Nanobody side chains at the surface of an auxin-induced protein

An aspartate, held between two arginines of the starting nanobody, marked the binding site on the target, an auxin-induced protein from Glycine subgen. Soja. All structures and effects described here came from computation, not experiment.

Target sequence: MDEDAPPQKRLKAPEVAIKVQMQGIAVVRAVNLTTLDGYDQLVDELEKMFDIKGQLQNKNKWVVLYADDDGDTILVGDEPWPEFCQVVRRILICSSQAVHY

Starting nanobody: QVQLVESGGGSVQAGGSLRLSCAASGTDTTILAMGWFRQAPGKEREGVAALRTYGGSTYYADSVKGRFTVSLDNAKNTVYLQMNSLKPEDTALYYCAAATNRVRYSDPFAGYDYWGQGTQVTVSA

Predicted structure:
Amino acid sequence: MDEDAPPQKRLKAPEVAIKVQMQGIAVVRAVNLTTLDGYDQLVDELEKMFDIKGQLQNKNKWVVLYADDDGDTILVGDEPWPEFCQVVRRILICSSQAVHY
Amino acid sequence: QVQLVESGGGSVQAGGSLRLSCAASGTDTTILAMGWFRQAPGKEREGVAALRTYGGSTYYADSVKGRFTVSLDNAKNTVYLQMNSLKPEDTALYYCAAATNRVRYSDPFAGYDYWGQGTQVTVSA
């Protein structure tokens, strides 16, 4: 009988579509990572799906994050692409500053 | 690399207020969260208040809820800690910290990888 430990992070097959949520946009979109070869192509696809070409390259304004199986939020781009594809649950595009009045 | 510089510490009588500031500077390093921590002599360092730079969520230790407020001025890359209704038990060295790669779902005070040198707050009876 297993101990009462946090869920173990497991490598699993890349999902066909990964949900993508952009701050301020109610509609959740999806991206198919199996058709992409790296982070440059991911950024291009994200900009295409939200009609924001060129804007995600402005890191002073936007941050691209992902949630993993543990619910942690991690900066996209720091691990090798194959590892990212195995652990990502959803992608979040957020303002670098969360200004809520 | 991120550099964090705290200011605003000092001595105050119980019931008083202080505002701490933490200016962040450095290279093109994305900051995902900013937090305030404190350590009194002979005690372990503890989380006080934290703020997620995305989404704007704030978190507080139970001992300071309702008395302390964390906020961010992104134009100045500065996080603040407004401390009201101060008590002698709030006496400690207060540290600013930043998380740059990951924020933990289960603990808003875990995963901080850059730290300031601290500013002293002393609350007298």

Numbering ran sequentially along each chain, without an antibody scheme. The aspartate, target D72, lay on a strand whose T73 and L75 paired with the backbone of the binder's CDR3 loop. Target D68, D70 and D78 added negative charge nearby, while L65 and C94 offered a nonpolar surface. The starting nanobody served as the initial running best.

With L32F+N101R+V103L+Y105F in place, predicted engagement of the target was far worse than for the running best. Binder L32 had rested against target L65, N101 and V103 had paired with the target strand, and Y105 had covered target G71. The mutant could not be placed reliably, so no single mutation could be blamed.

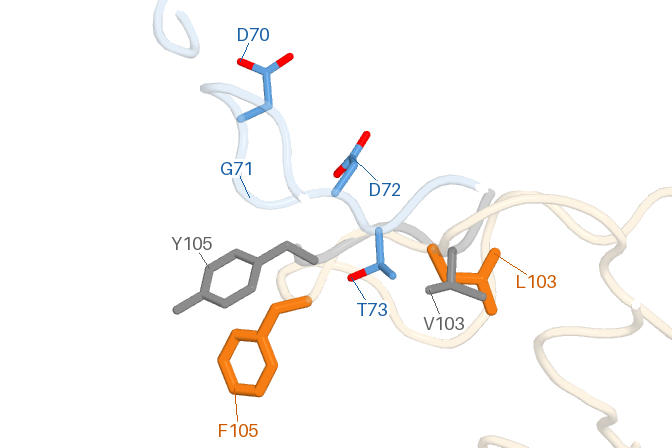
Y105F and V103L overlaid on the earlier pose near target D70 to T73, with old side chains gray, new ones orange and target residues blue. Each close-up shows one of several predicted models, with close polar atoms joined by dashes; the text counts only contacts that most of the models share.

When V103K+R104H was introduced, modeled binding weakened greatly, and no dependable complex emerged. Binder V103 had packed against target T73, and R104 had formed a salt bridge with target D72. Lysine lacks valine's strand-favoring branched shape, and histidine is mostly uncharged, so either may have contributed.

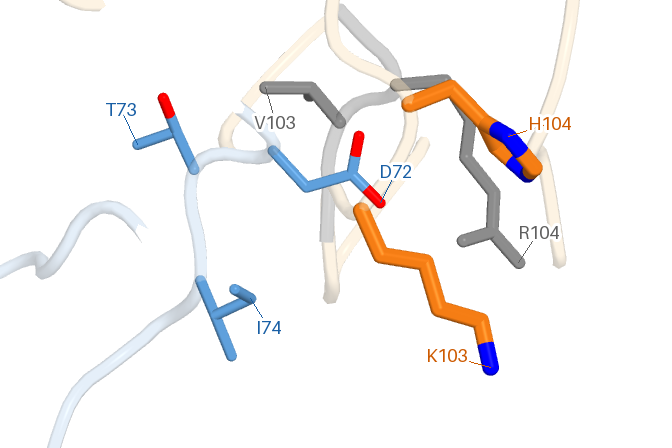
V103K and R104H overlaid on the earlier pose beside target D72, T73 and I74.

Modeling suggested that, upon R102K+Y105L, the binder lost affinity. Its R102 had bridged target D68 and D72, while Y105 had lain against target G71. The new arrangement was uncertain, but lysine may span two carboxylates less readily than arginine's broad guanidinium group.

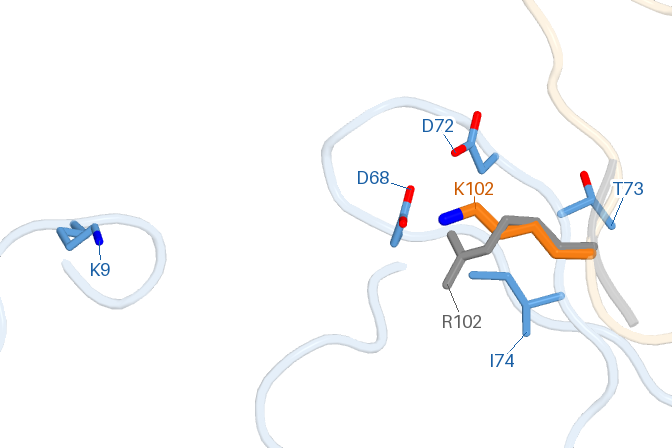
R102K with target D68, D72 and I74.

The prediction for Y54M+V103Y was a large setback, with no trustworthy placement. Binder Y54 had contacted target L65 and C94 and hydrogen-bonded to T73. Methionine removed its ring and hydroxyl, while tyrosine at binder position 103 may have crowded the paired strands.

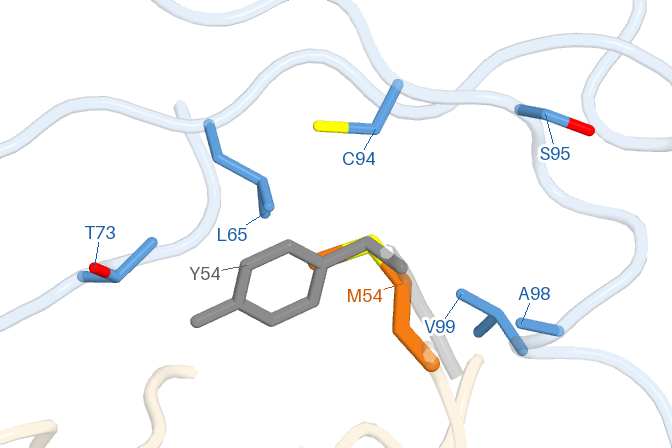
Y54M among target L65, T73 and C94.

Mutant T30Y+L32Y+R102M+R104Y showed sharply diminished predicted binding and an unresolved orientation. Binder T30 and L32, previously against target L75 and L65, became bulkier, and both arginines facing target D72 disappeared. Losing this charge complementarity was one plausible cause.

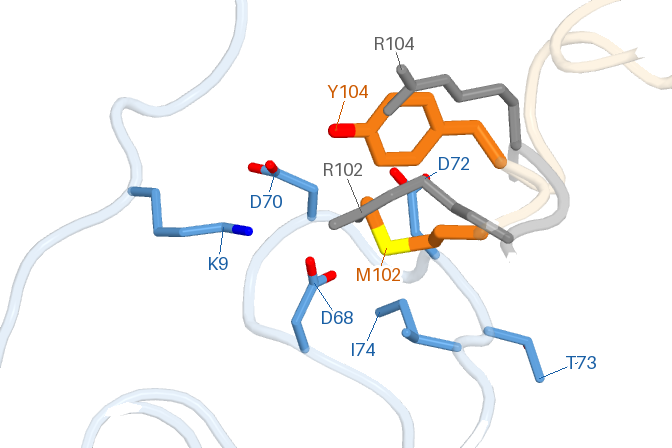
R102M and R104Y overlaid on the earlier pose near target D68, D70 and D72.

With Y54M+G55H, the target was engaged far less well in the model, and the binder had no reliable position. Its G55 had made no lasting contact. Both trials containing Y54M had now fared badly, suggesting that a ring suited target L65 and C94, although neither isolated that mutation.

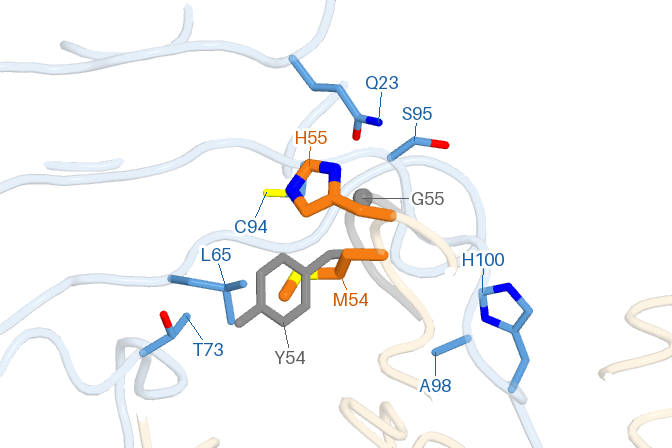
Y54M and G55H near target L65, T73 and C94.

Introducing R104Y+Y105N improved predicted binding, and this design became the running best. Binder Y104 only grazed target D72, giving up the salt bridge. Binder N105 kept the contacts with target G71 and D72 and added a hydrogen bond to the D70 backbone. A small amide may have suited this turn, though the two mutations were not separated.

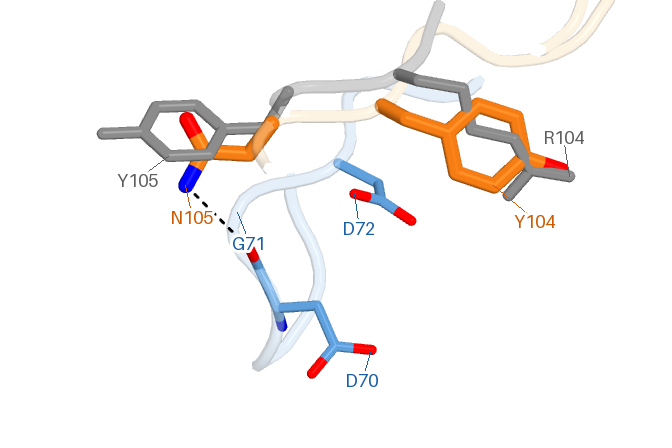
Y105N and R104Y beside target D70, G71 and D72.

Modeling indicated that, upon N101F+R102M, the binder lost much of its affinity. Phenylalanine could not reproduce the hydrogen bond from binder N101 to target D78, nor methionine the salt bridges to target D68 and D72. No credible complex was obtained, but nonpolar side chains probably matched this acidic surface poorly.

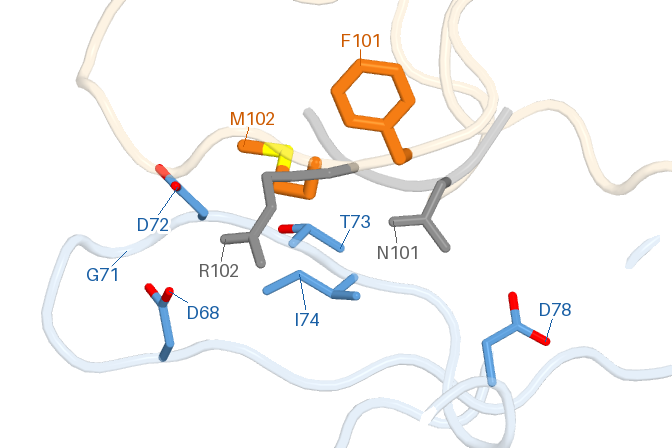
R102M and N101F overlaid on the earlier pose near target D68, D72 and D78.

For Y54R+N101Y+R102H+Y104E, the computed result was a severe setback that left the geometry undetermined. In the running best, binder Y54 lay against target V63, L65 and C94 to S96. The mutations put charge at that largely nonpolar patch, removed the bridging arginine and placed an acid near target D72, any of which might have hurt.

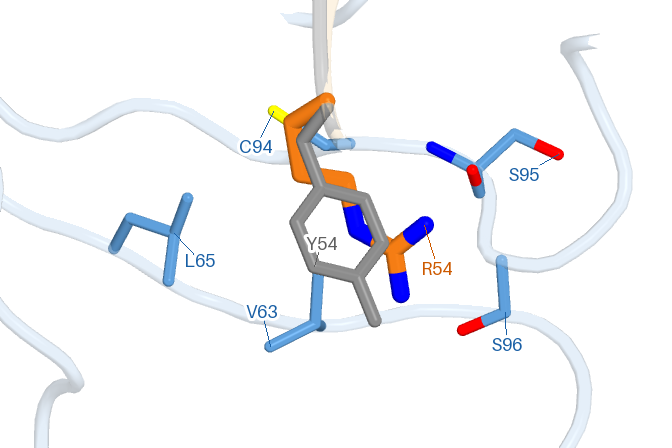
Y54R overlaid on the earlier pose among target V63, L65 and C94.

Mutant N101R+P108Y showed enhanced predicted binding and was carried forward. Binder R101 kept the backbone pairing with target L75 and replaced the hydrogen bond to target D78 with a salt bridge. Binder Y108 made no persistent contact, while Y104 now packed against target D72. The added charge was a plausible cause, although an indirect effect of P108Y remained possible.

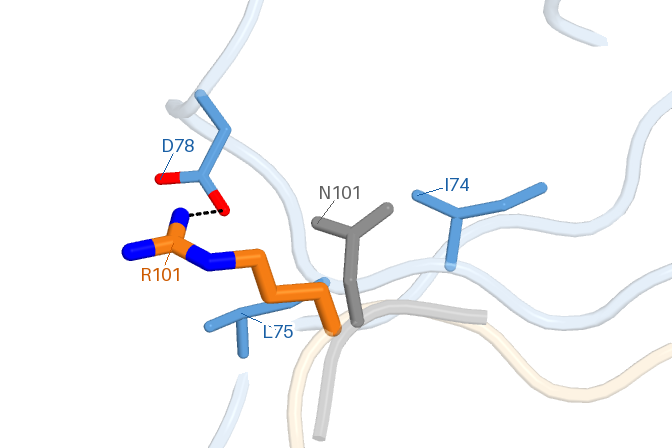
N101R beside target I74, L75 and D78.

With T100G+R101S in place, modeled engagement was worse than for the running best. Serine kept the backbone bond to target L75 but lost the D78 salt bridge, glycine gave up a faint contact with L75, and the binder shifted. Lost charge or a looser loop could have been responsible.

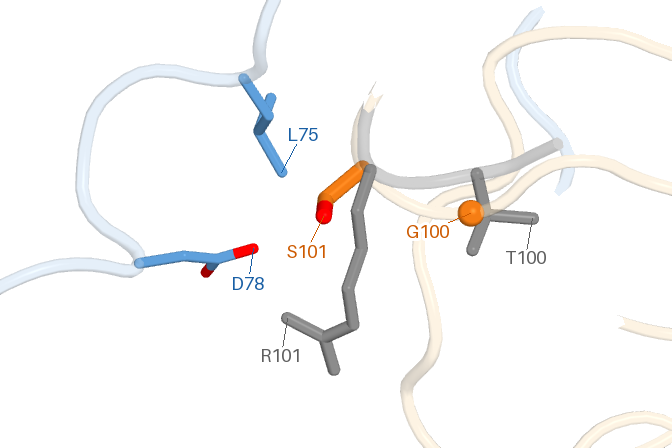
R101S and T100G near target L75 and D78.

When G26S+Y54V+T100D+R102Y was introduced, predicted binding weakened drastically, with no convincing placement. Binder G26 had lacked stable contacts, and T100 had only brushed target L75. Likelier causes were shrinking binder Y54 against target V63, L65 and C94, losing the R102 salt bridges, or adding an acid near an acidic surface.

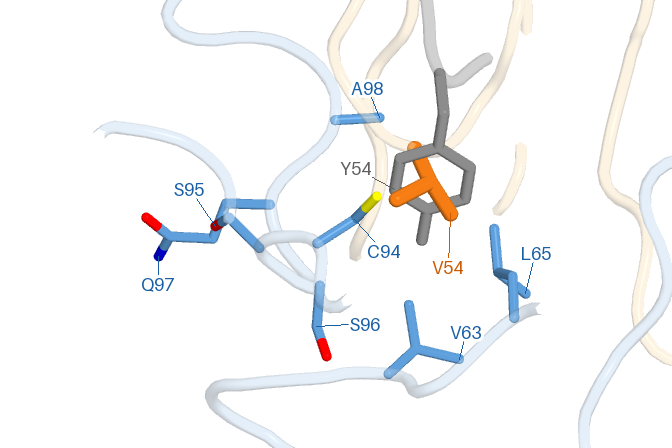
Y54V among target V63, L65 and C94.

Modeling suggested that, upon D28N+T100S, the binder roughly retained its affinity, and the running best stood. Although the binder shifted, its residue 28 still had no regular partner, and serine skimmed target L75 as threonine had. Both positions seemed peripheral.

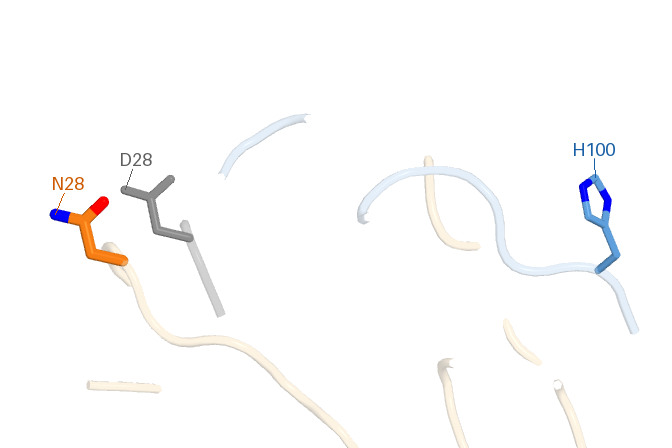
D28N with target H100.

V103K+Y104N amounted to a large predicted setback. Binder K103 kept the backbone bond to target T73 but lost valine's packing, and N104 exchanged packing against target D72 for a hydrogen bond. The binder moved, its N105 trading bonds to target D70 and D72 for bonds to G71 and T73. The new polar contacts apparently could not replace the earlier fit.

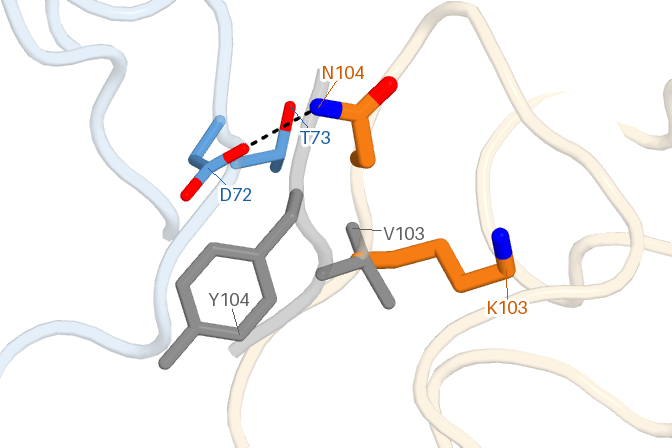
V103K and Y104N beside target D72 and T73.

Mutant Y104S+N105Y showed diminished computed binding. Serine scarcely reached target D72, the restored tyrosine lacked the hydrogen bond to the target D70 backbone, and binder V103 stopped packing against target T73. This supported the Y104 and N105 pair without distinguishing their contributions.

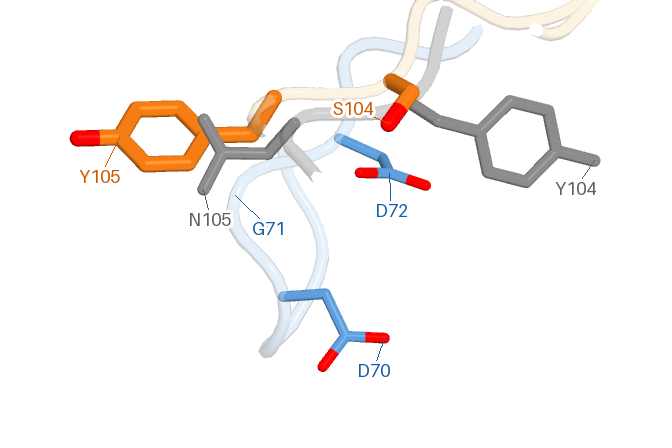
N105Y and Y104S beside target D70, G71 and D72.

With D28S+R101K, the target was predicted to be engaged about as well as by the running best, which was kept. Binder residue 28 again made no lasting contact. Lysine preserved the backbone bond to target L75 but not the D78 salt bridge, suggesting that nearby positive charge might suffice.

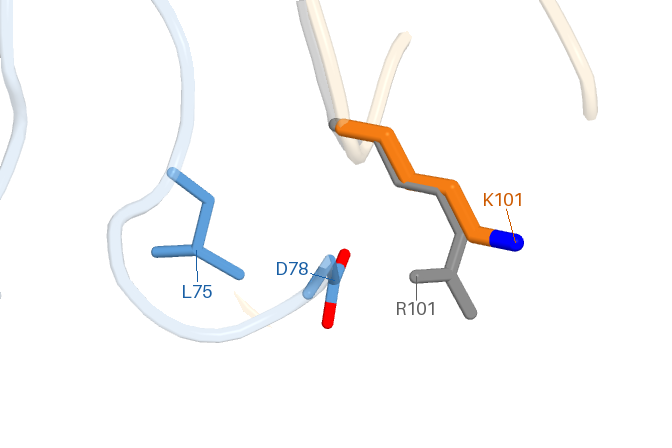
R101K near target L75 and D78.

Introducing D28L+M34L+T53V+D113N improved modeled binding and gave a new running best. None of these binder positions had held a steady contact, and only V53 gained one, against target V99. Replacing a hydroxyl with a methyl group plausibly suited that nonpolar neighbor, but removing two acids or altering the binder's interior through M34L might also have helped.

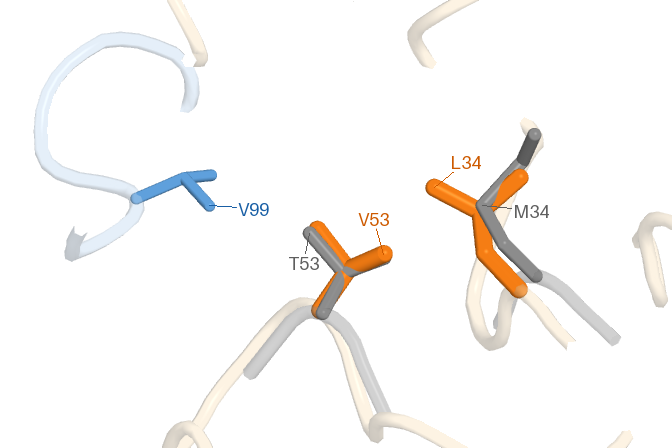
T53V and M34L with target V99.

The overall best design carried D28L+M34L+T53V+N101R+R104Y+Y105N+P108Y+D113N. It was predicted to bind far better than the starting nanobody, with a confidently modeled interface.

Final nanobody: QVQLVESGGGSVQAGGSLRLSCAASGTLTTILALGWFRQAPGKEREGVAALRVYGGSTYYADSVKGRFTVSLDNAKNTVYLQMNSLKPEDTALYYCAAATRRVYNSDYFAGYNYWGQGTQVTVSA

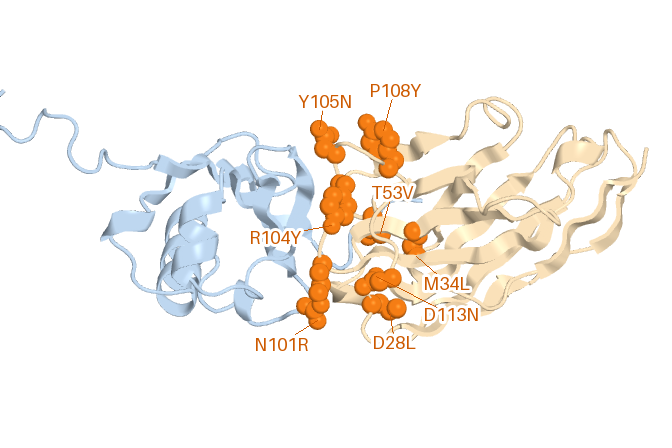
The whole final complex, with the target pale blue, the binder pale orange and side chains differing from the start as orange spheres.

The predictions favored a CDR3 paired through binder positions 101 and 103 with the backbone of target L75 and T73. Along it, they preferred arginine or lysine at 101 near target D78, arginine at 102 between target D68 and D72, and valine at 103 against target T73. Tyrosine at 104 with asparagine at 105 suited the target's D70 to D72 turn. Nonpolar packing completed the interface, with binder Y54 on target V63, L65 and C94, binder T30 and L32 on target L75, L65 and I74, and binder V53 and L72 on target V99.

The predictions disfavored every variant that replaced binder Y54, R102 or V103, as well as those with serine or an aromatic residue at 101, or a small polar or acidic residue at 104. Because mutations always came in groups, each preference remained an inference from combined changes.